# Nanobody substitutions against a halobacterial PemK-like toxin

The target is a PemK-like, MazF-like toxin of a type II toxin-antitoxin system from Halobacteria.

Target sequence: MTRGQLPNRIRRGDVVWVEDPFGFDASDGTDDPDDHPYVIISTDAHPFHGTEYLAMLITTTERDEAIGVQDTDWEYGSLSKPSYISPWTVVTVKDSALFGYQGQLEPIVVDTAVEQLPPYVGL

Starting nanobody, numbered sequentially along the chain: QVQLVESGGGLVQAGGSLRLSCAASGFTGPPYVMAWYRQAPGKEREWVAAIFLPRGTTKYADSVKGRFTISRDNAKNTVYLQMNSLKPEDTAVYYCYVLRKGKYWGQGTQVTVSA

Here is the predicted structure of the unmutated complex.
């Protein structure tokens, strides 16, 4: 996995690496590195945009509920392993905890993942 | 095996209407997204409209908002694109797109809008 320099402004669809041992990590010790990328799903409408973002975990675990990320799903960038967005894994990430940049996903892929969330929260 | 079959394309005068259909078969469960893309000669394929499941939320490219309506048959995996107030710049091959674990594309249907 090649990780680039973070952009000056984080945008919805950016795939980033986060320095945080969230116990919520979907890998649960199934991967030797406990290091997973996240896709930013929030916009500048977020009340703390620039300092905090909403994100979803990306893993290598295929599930019916997860949204597959293929090479053609990137505006630019890529991941070297088969990757899946986990829409049930919405977390807040701090800007100060971001340390790597993987690229940006196409809007329709991000929209697809976000559209799975409302039923999970009763809507 | 998954198949997407578009129909409903044709030639129409500016200001006219067309309705595109896409019949989807071979899926083992409901798709996450059904959408339409289009590609004009010499241009890149562009997104037009999408319907997201299970809620049926719709989204549109700015260039078609208010003129195009995407909808889905409740009983079948069939998606429609109602295109009203057509303009010459809407001329393109229109492709059906479905996301269900993988991405699937139809072969396209030609829409030509004459001035």
């Amino acid at each position: 996995m090649t990780r680039g320099q973070l952009p000056n402004r984080i945008r919805r669809g950016d795939v980033v690496w986060v320095e945080d041992p969230f116990g919520f990590d979907a890998s649960d010790g199934t991967d030797d590195p406990d290091d997973h990328p996240y896709v930013i799903i929030s916009t500048d409408a977020h009340p703390f945009h620039g300092t905090e973002y909403l994100a979803m975990l990306i893993t290598t675990t295929e599930r019916d509920e997860a949204i597959g990320v293929q090479d053609t799903d990137w505006e630019y960038g890529s991941l070297s392993k088969p990757s899946y967005i986990s829409p049930w894994t919405v977390v807040t990430v701090k800007d100060s905890a971001l340390f790597g940049y993987q690229g940006q996903l196409e809007p329709i892929v991000v929209d697809t993942a976000v559209e799975q969330l409302p039923p999970y929260v009763g809507l | 095996q998954v198949q997407l079959v578009e129909s409903g394309g044709g030639l129409v005068q500016a200001g006219g209407s067309l309705r595109l259909s896409c019949a989807a078969s071979g899926f083992t469960g409901p798709p996450y997204v059904m959408a339409w893309y289009r590609q004009a000669p010499g241009k890149e394929r562009e997104w037009v409209a999408a319907i997201f499941l299970p809620r049926g939320t719709t989204k549109y490219a700015d260039s078609v908002k208010g003129r195009f309506t995407i909808s889905r048959d409740n009983a079948k995996n069939t998606v429609y694109l109602q295109m009203n107030s057509l303009k010459p710049e809407d001329t393109a091959v229109y492709y059906c797109y479905v996301l269900r674990k993988g991405k699937y594309w139809g072969q396209g249907t030609q829409v030509t809008v004459s001035a």

All structures and effects described here are computed, and none has been measured.

## CDR2 and the target helix

Problem: With the starting nanobody as the reference, what does P54W+R55Y do in CDR2?

Solution: Computed binding goes down. In the reference, P54 grazes target Q116 and P119, and R55 lies against target P118. Two aromatic rings may be too bulky here, but the mutant has no reliable pose to check.

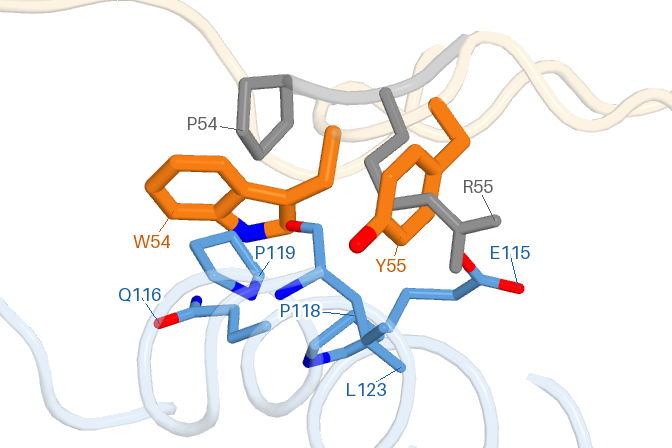
P54W+R55Y near target E115, Q116, P118 and P119, with old side chains gray, new ones orange and target residues blue. The close-ups each come from a single predicted structure, whose polar contacts are dashed; the description keeps to bonds found in a majority of the models.

Problem: How does A50D+F52I, also in CDR2, fare?

Solution: The calculation disfavors it. F52 normally covers target D111, T112 and E115, while A50 sits at the edge of target I108. The mutant cannot be placed confidently; a smaller packing surface or a charge beside isoleucine could be responsible.

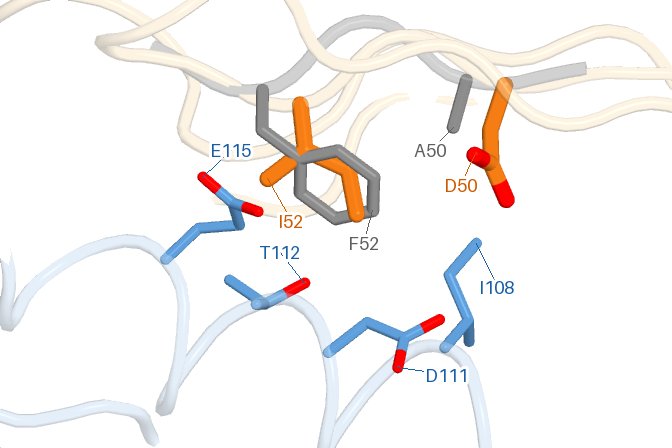
A50D+F52I near target I108, D111, T112 and E115.

Problem: What if L53N+R55H+K103L alters CDR2 and CDR3 together?

Solution: This is computed to be unfavorable, and its pose is uncertain. In the reference, L53's backbone hydrogen-bonds to target Q116 and R55 meets target P118. K103 hydrogen-bonds to target T72 and forms a salt bridge with target D73. Leucine can do neither, although the blame may be shared.

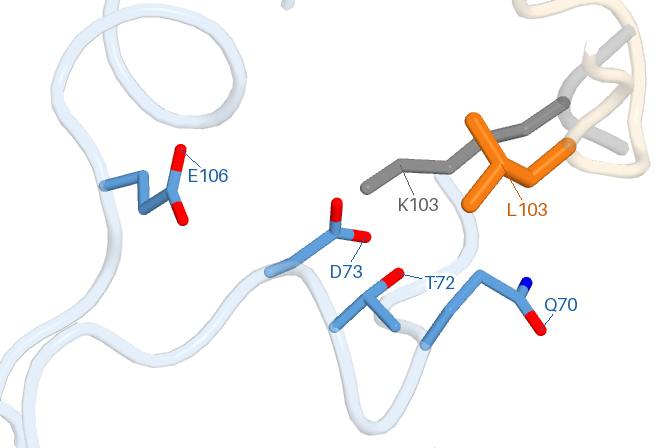
K103L near target Q70, T72, D73 and E106.

## Around target I108, T112 and E115

Problem: What comes of V33A+L99I, spanning CDR1 and CDR3?

Solution: Computed binding goes up sharply, and this mutant becomes the reference. Both positions keep touching target T112, and I99 also reaches target I108. Binder Y32 trades target T112 for E65 and Q116, while binder K101 gains target E62. Isoleucine's branching may fit the nonpolar patch better, but the two substitutions are not separated.

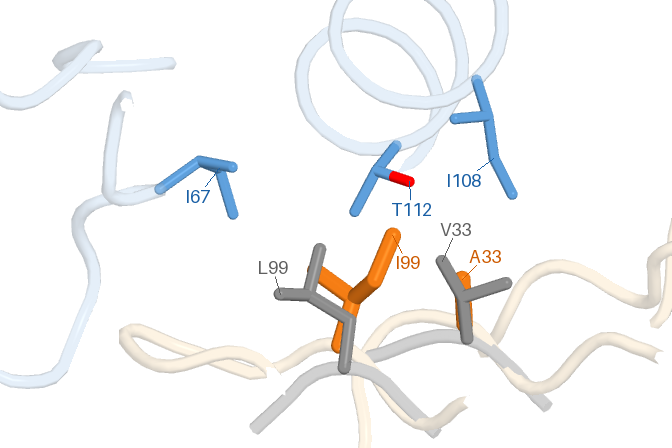
V33A+L99I near target I67, I108 and T112.

Problem: Does Y97L in CDR3 matter?

Solution: Computed binding hardly moves, so the reference stays. Leucine only brushes target I108, where tyrosine packed. Binder K101 loses target E62 and Y84, and binder K103 exchanges a hydrogen bond to target G68 for bonds to Q70 and E106. These shifts may cancel.

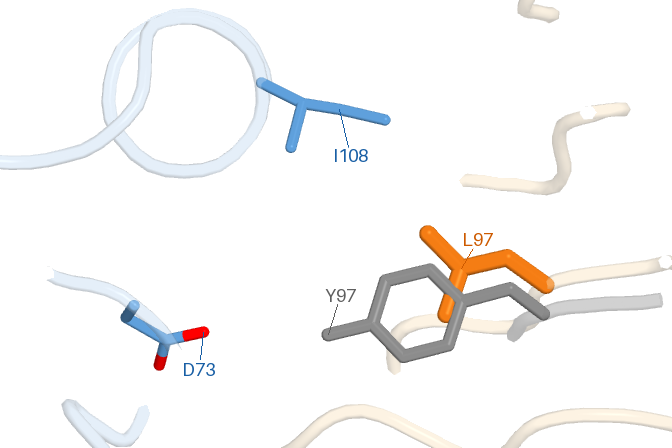
Y97L near target D73 and I108.

Problem: What is the effect of T57I in CDR2?

Solution: The calculation is indifferent, and T57 stays. Isoleucine still rests on target E115 but lacks threonine's hydrogen bond to it, which suggests that the bond is worth little.

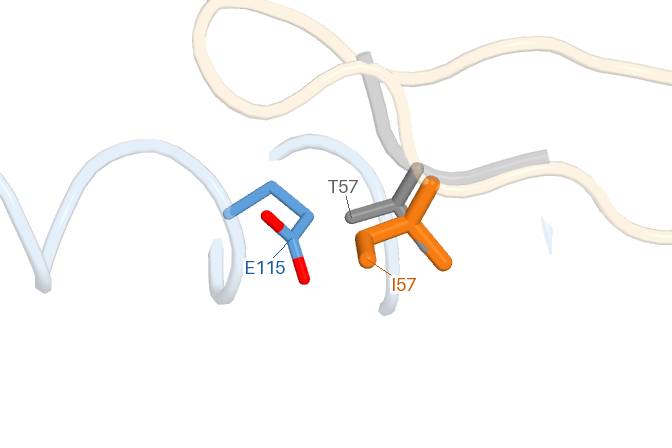
T57I beside target E115.

Problem: How does R55N+I99L, in CDR2 and CDR3, compare?

Solution: It is strongly disfavored by the calculation. N55 loses the salt bridge that R55 now makes with target E115, and scarcely reaches target P118. L99 keeps target T112 but loses I108, and binder K101 gives up its backbone hydrogen bond with target G68. Both charge pairing and packing plausibly suffer.

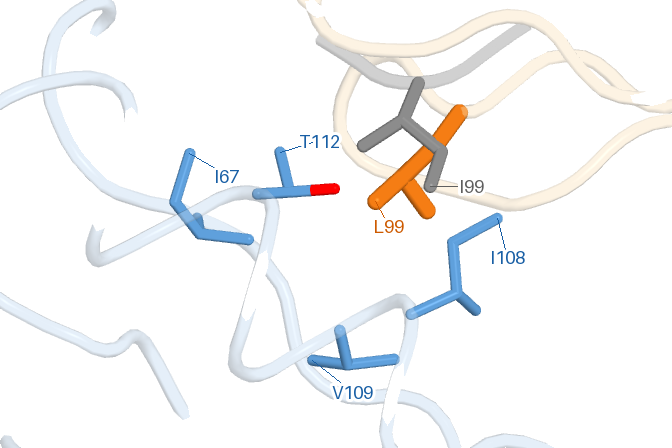
I99L near target I67, I108, V109 and T112.

## CDR3 and the edges of the site

Problem: What happens with Y97F+R100P in CDR3?

Solution: Computed binding falls steeply, and no dependable pose emerges. Y97 had packed on target I108, while R100 skimmed the target loop at D64 and A66 to G68. Since position 97 tolerates leucine, proline's constraint on the backbone is the likelier cause, though this is unproven.

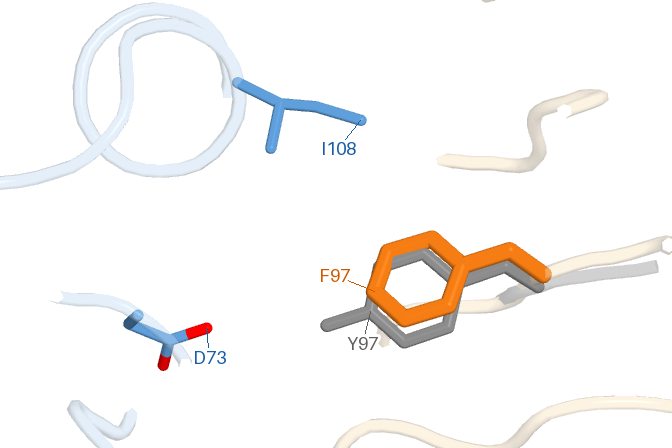
Y97F near target D73 and I108.

Problem: What about K59Q+K103F, in CDR2 and CDR3?

Solution: The pair is computed to be highly unfavorable. Binder K59 loses its salt bridge to target D111, and binder K103 its bridge to target D73 and hydrogen bond to target G68. F103 spreads over target G68, V69, Q70 and D73, but neither this packing nor removing K59's charge from near target R12 appears to compensate.

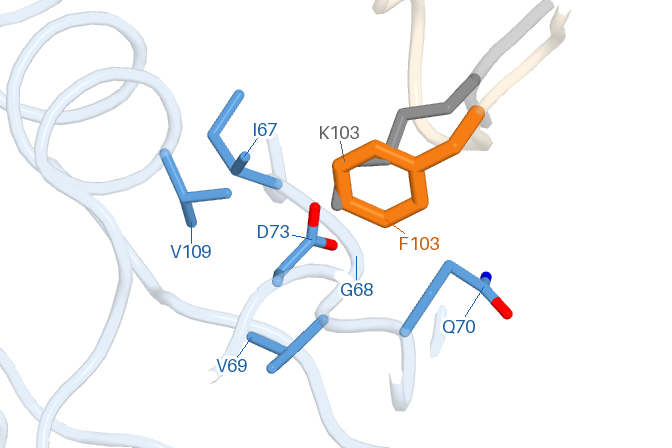
K103F near target G68, V69, Q70 and D73.

Problem: Does T57Y, a larger side chain in CDR2, change anything?

Solution: Computed binding stays level, and T57 is kept. Like isoleucine, tyrosine leans on target E115 without the hydrogen bond. The position seems tolerant of size.

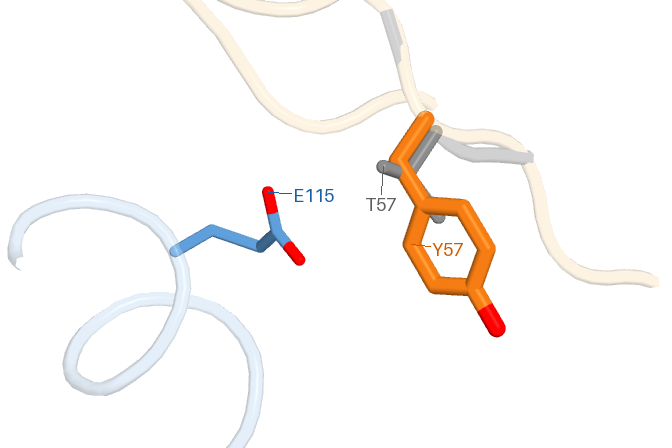
T57Y beside target E115.

Problem: Where does Y32N+R55N, in CDR1 and CDR2, lead?

Solution: Computed binding goes down. Y32 hydrogen-bonds to the backbone of target D64 and spans target E65, I67 and Q116, whereas N32 keeps only I67. N55 again lacks the salt bridge to target E115. The drop is milder than with R55N+I99L, hinting that leucine at 99 contributed to that loss.

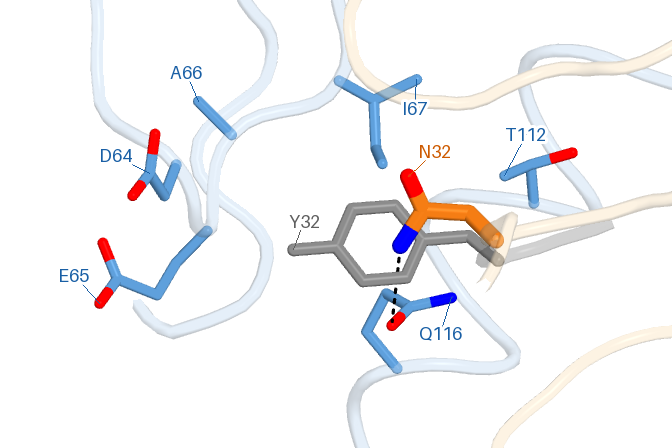
Y32N near target D64, E65, I67 and Q116.

Problem: What does G102D do in CDR3?

Solution: The calculation favors it, making this the new reference. Neither glycine nor aspartate touches the target consistently, so contacts do not explain the gain. An effect on loop shape is one possibility.

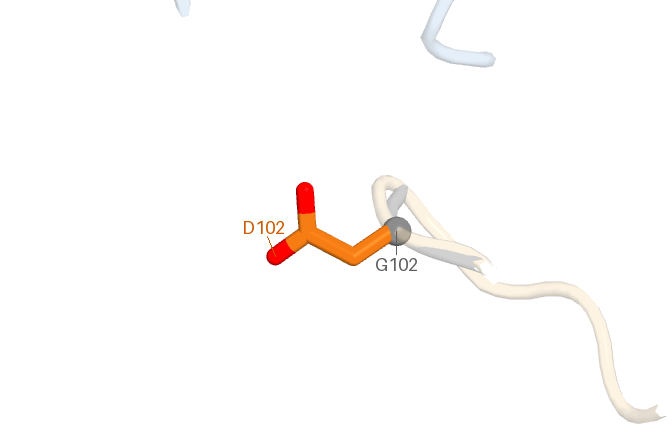
G102D, with no target residue close enough to be drawn.

## Between the target's acidic loop and helices

Problem: How does A33V+T57R+I99R, touching every CDR, fare?

Solution: Computed binding goes up, and the mutant is carried forward as the reference. R99 leaves target I108 and T112 to lie along target I67, hydrogen-bond to the G68 backbone and pair with D73. V33 covers both target I108 and T112, and R57 forms a salt bridge with target E115. Binder T28 gains a hydrogen bond to target D64, while binder Y32 shifts its bond to the target E65 backbone. Valine may take over the packing as arginine supplies charge, but no substitution earns the credit alone.

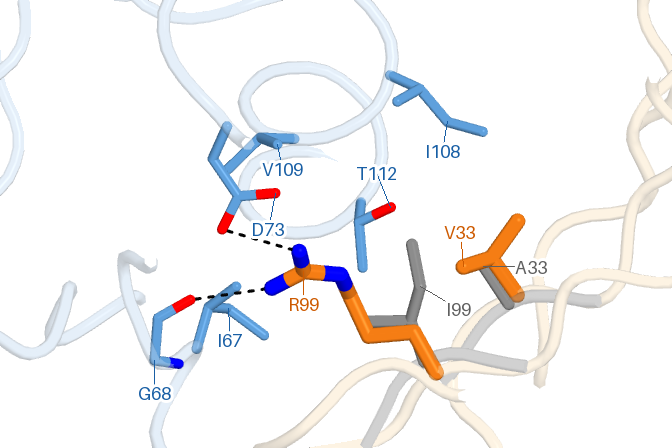
A33V+I99R near target I67, G68, D73, I108 and T112.

Problem: What follows from V33A+R100K, in CDR1 and CDR3?

Solution: This mutant is disfavored by the calculation. A33 loses target I108, K100 lacks R100's salt bridge to target D64, and binder T28 also lets go of D64. V33A was part of a predicted gain alongside I99, so its effect may depend on whether position 99 covers target I108. R100K could equally explain the loss.

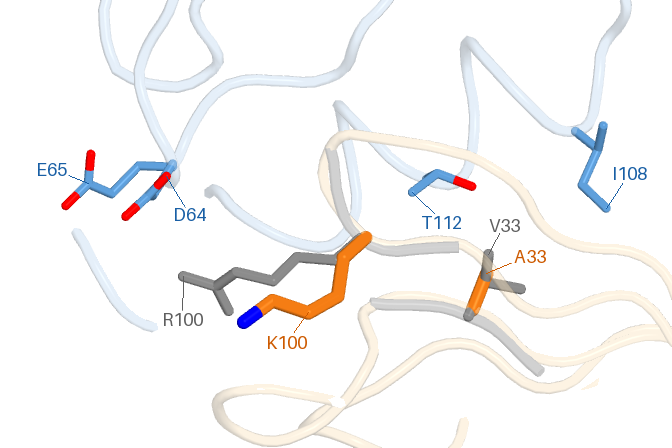
V33A+R100K near target D64, E65, I108 and T112.

Problem: What does the reversion R57T do in CDR2?

Solution: Computed binding is essentially unchanged, and R57 remains. A hydrogen bond to target E115 replaces the salt bridge and packing. The gain from A33V+T57R+I99R therefore probably comes from positions 33 and 99.

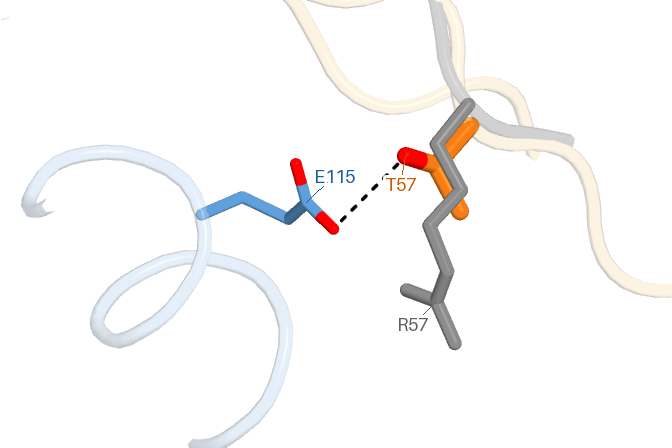
R57T beside target E115.

Problem: What is the result of Y32G in CDR1?

Solution: It is computed to be unfavorable. Tyrosine hydrogen-bonds to the target E65 backbone and packs against target E65, I67, T112 and Q116; glycine merely grazes the last two. Binder R100 moves toward target E65, abandoning its bridge to D64. This lone substitution suggests that the ring's reach from loop to helix matters.

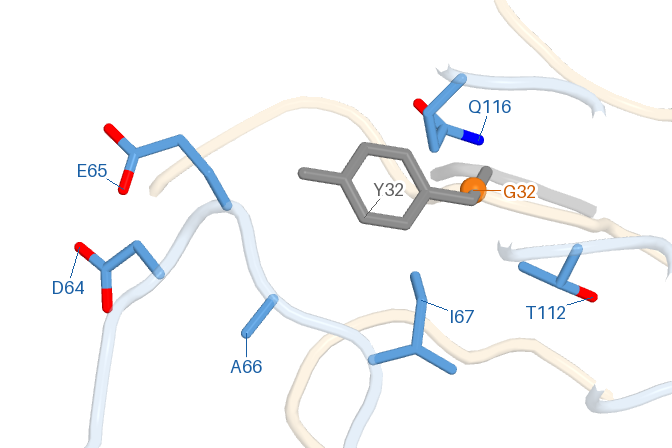
Y32G near target D64, E65, I67, T112 and Q116.

Problem: How does Y32F+A35R+R57N, in CDR1 and CDR2, compare?

Solution: Computed binding drops heavily, with no trustworthy pose. Phenylalanine lacks Y32's hydroxyl, and asparagine cannot keep R57's salt bridge to target E115, though position 57 has been tolerant. A35 lies just beside target I108, so a long, charged arginine may crowd that patch. The cause remains unresolved.

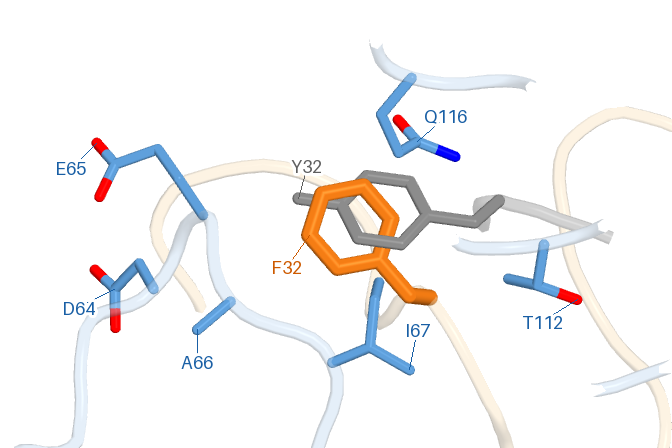
Y32F near target D64, E65, I67, T112 and Q116.

Problem: Does K101R in CDR3 make a difference?

Solution: The calculation shows no clear preference, so K101 stays. Both residues pack on target E62, D64, A66 and Y84, form a salt bridge with E62, and share a backbone hydrogen bond with target G68. Either long, positive side chain seems to serve.

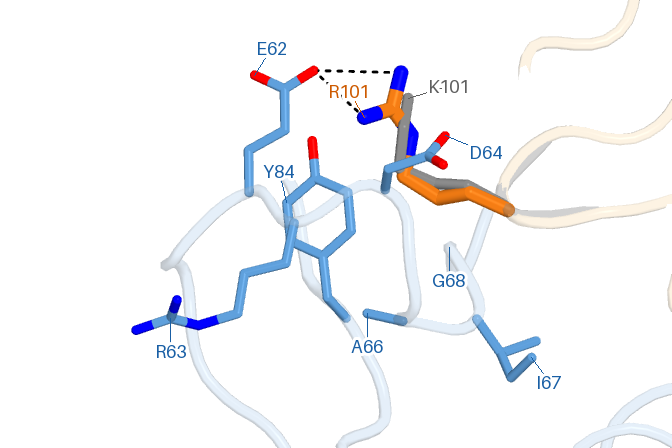
K101R near target E62, D64, A66, G68 and Y84.

Problem: What does T28I+F52D do in CDR1 and CDR2?

Solution: The calculation strongly disfavors it and finds no convincing pose. Isoleucine cannot make T28's hydrogen bond to target D64. Aspartate replaces a ring covering target I108, D111, T112 and E115, and would probably be repelled by the two acids. Their shares of the loss are unknown.

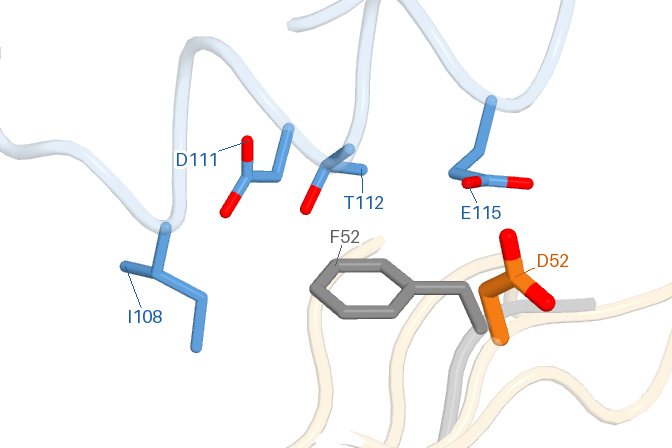
F52D laid onto the reference pose, near target I108, D111, T112 and E115.

## The whole interface

The best design carries T57R+L99R+G102D relative to the start, with valine restored at 33. Its computed binding is far stronger, and its interface is predicted with confidence.

Final nanobody: QVQLVESGGGLVQAGGSLRLSCAASGFTGPPYVMAWYRQAPGKEREWVAAIFLPRGRTKYADSVKGRFTISRDNAKNTVYLQMNSLKPEDTAVYYCYVRRKDKYWGQGTQVTVSA

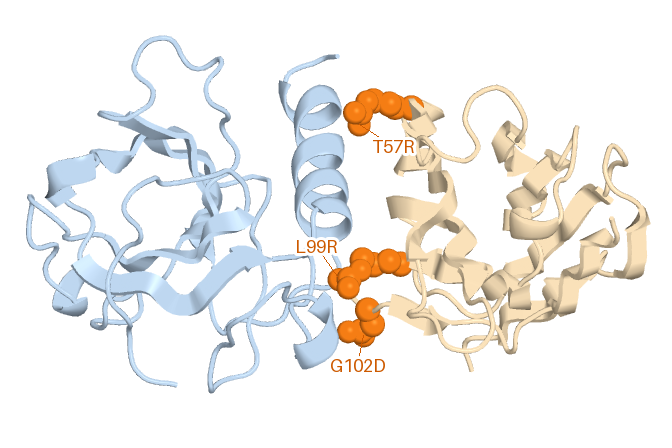
The final complex, with the target pale blue, the binder pale orange and side chains that differ from the start as orange spheres.

The predictions favor nonpolar cover over target I108 and T112, supplied by binder V33 and F52, with Y37 and Y97 also on I108. They favor tyrosine at binder 32, linking that helix to the target loop at E65 and I67.

Around this core, they favor positive side chains facing the target's acids: R55 with target E115, K59 with D111, R99 and K103 with D73, R100 with D64, and lysine or arginine at 101 with E62. Most of these pairings are supported only by combined substitutions. Binder positions 57 and 97 tolerate some variety, and aspartate at 102 is favored without an evident contact.

The predictions argue against shrinking binder Y32 or neutralizing the basic rim. More tentatively, they also disfavor replacing F52, placing charges at binder 35 or 50 beside target I108, and putting proline at binder 100.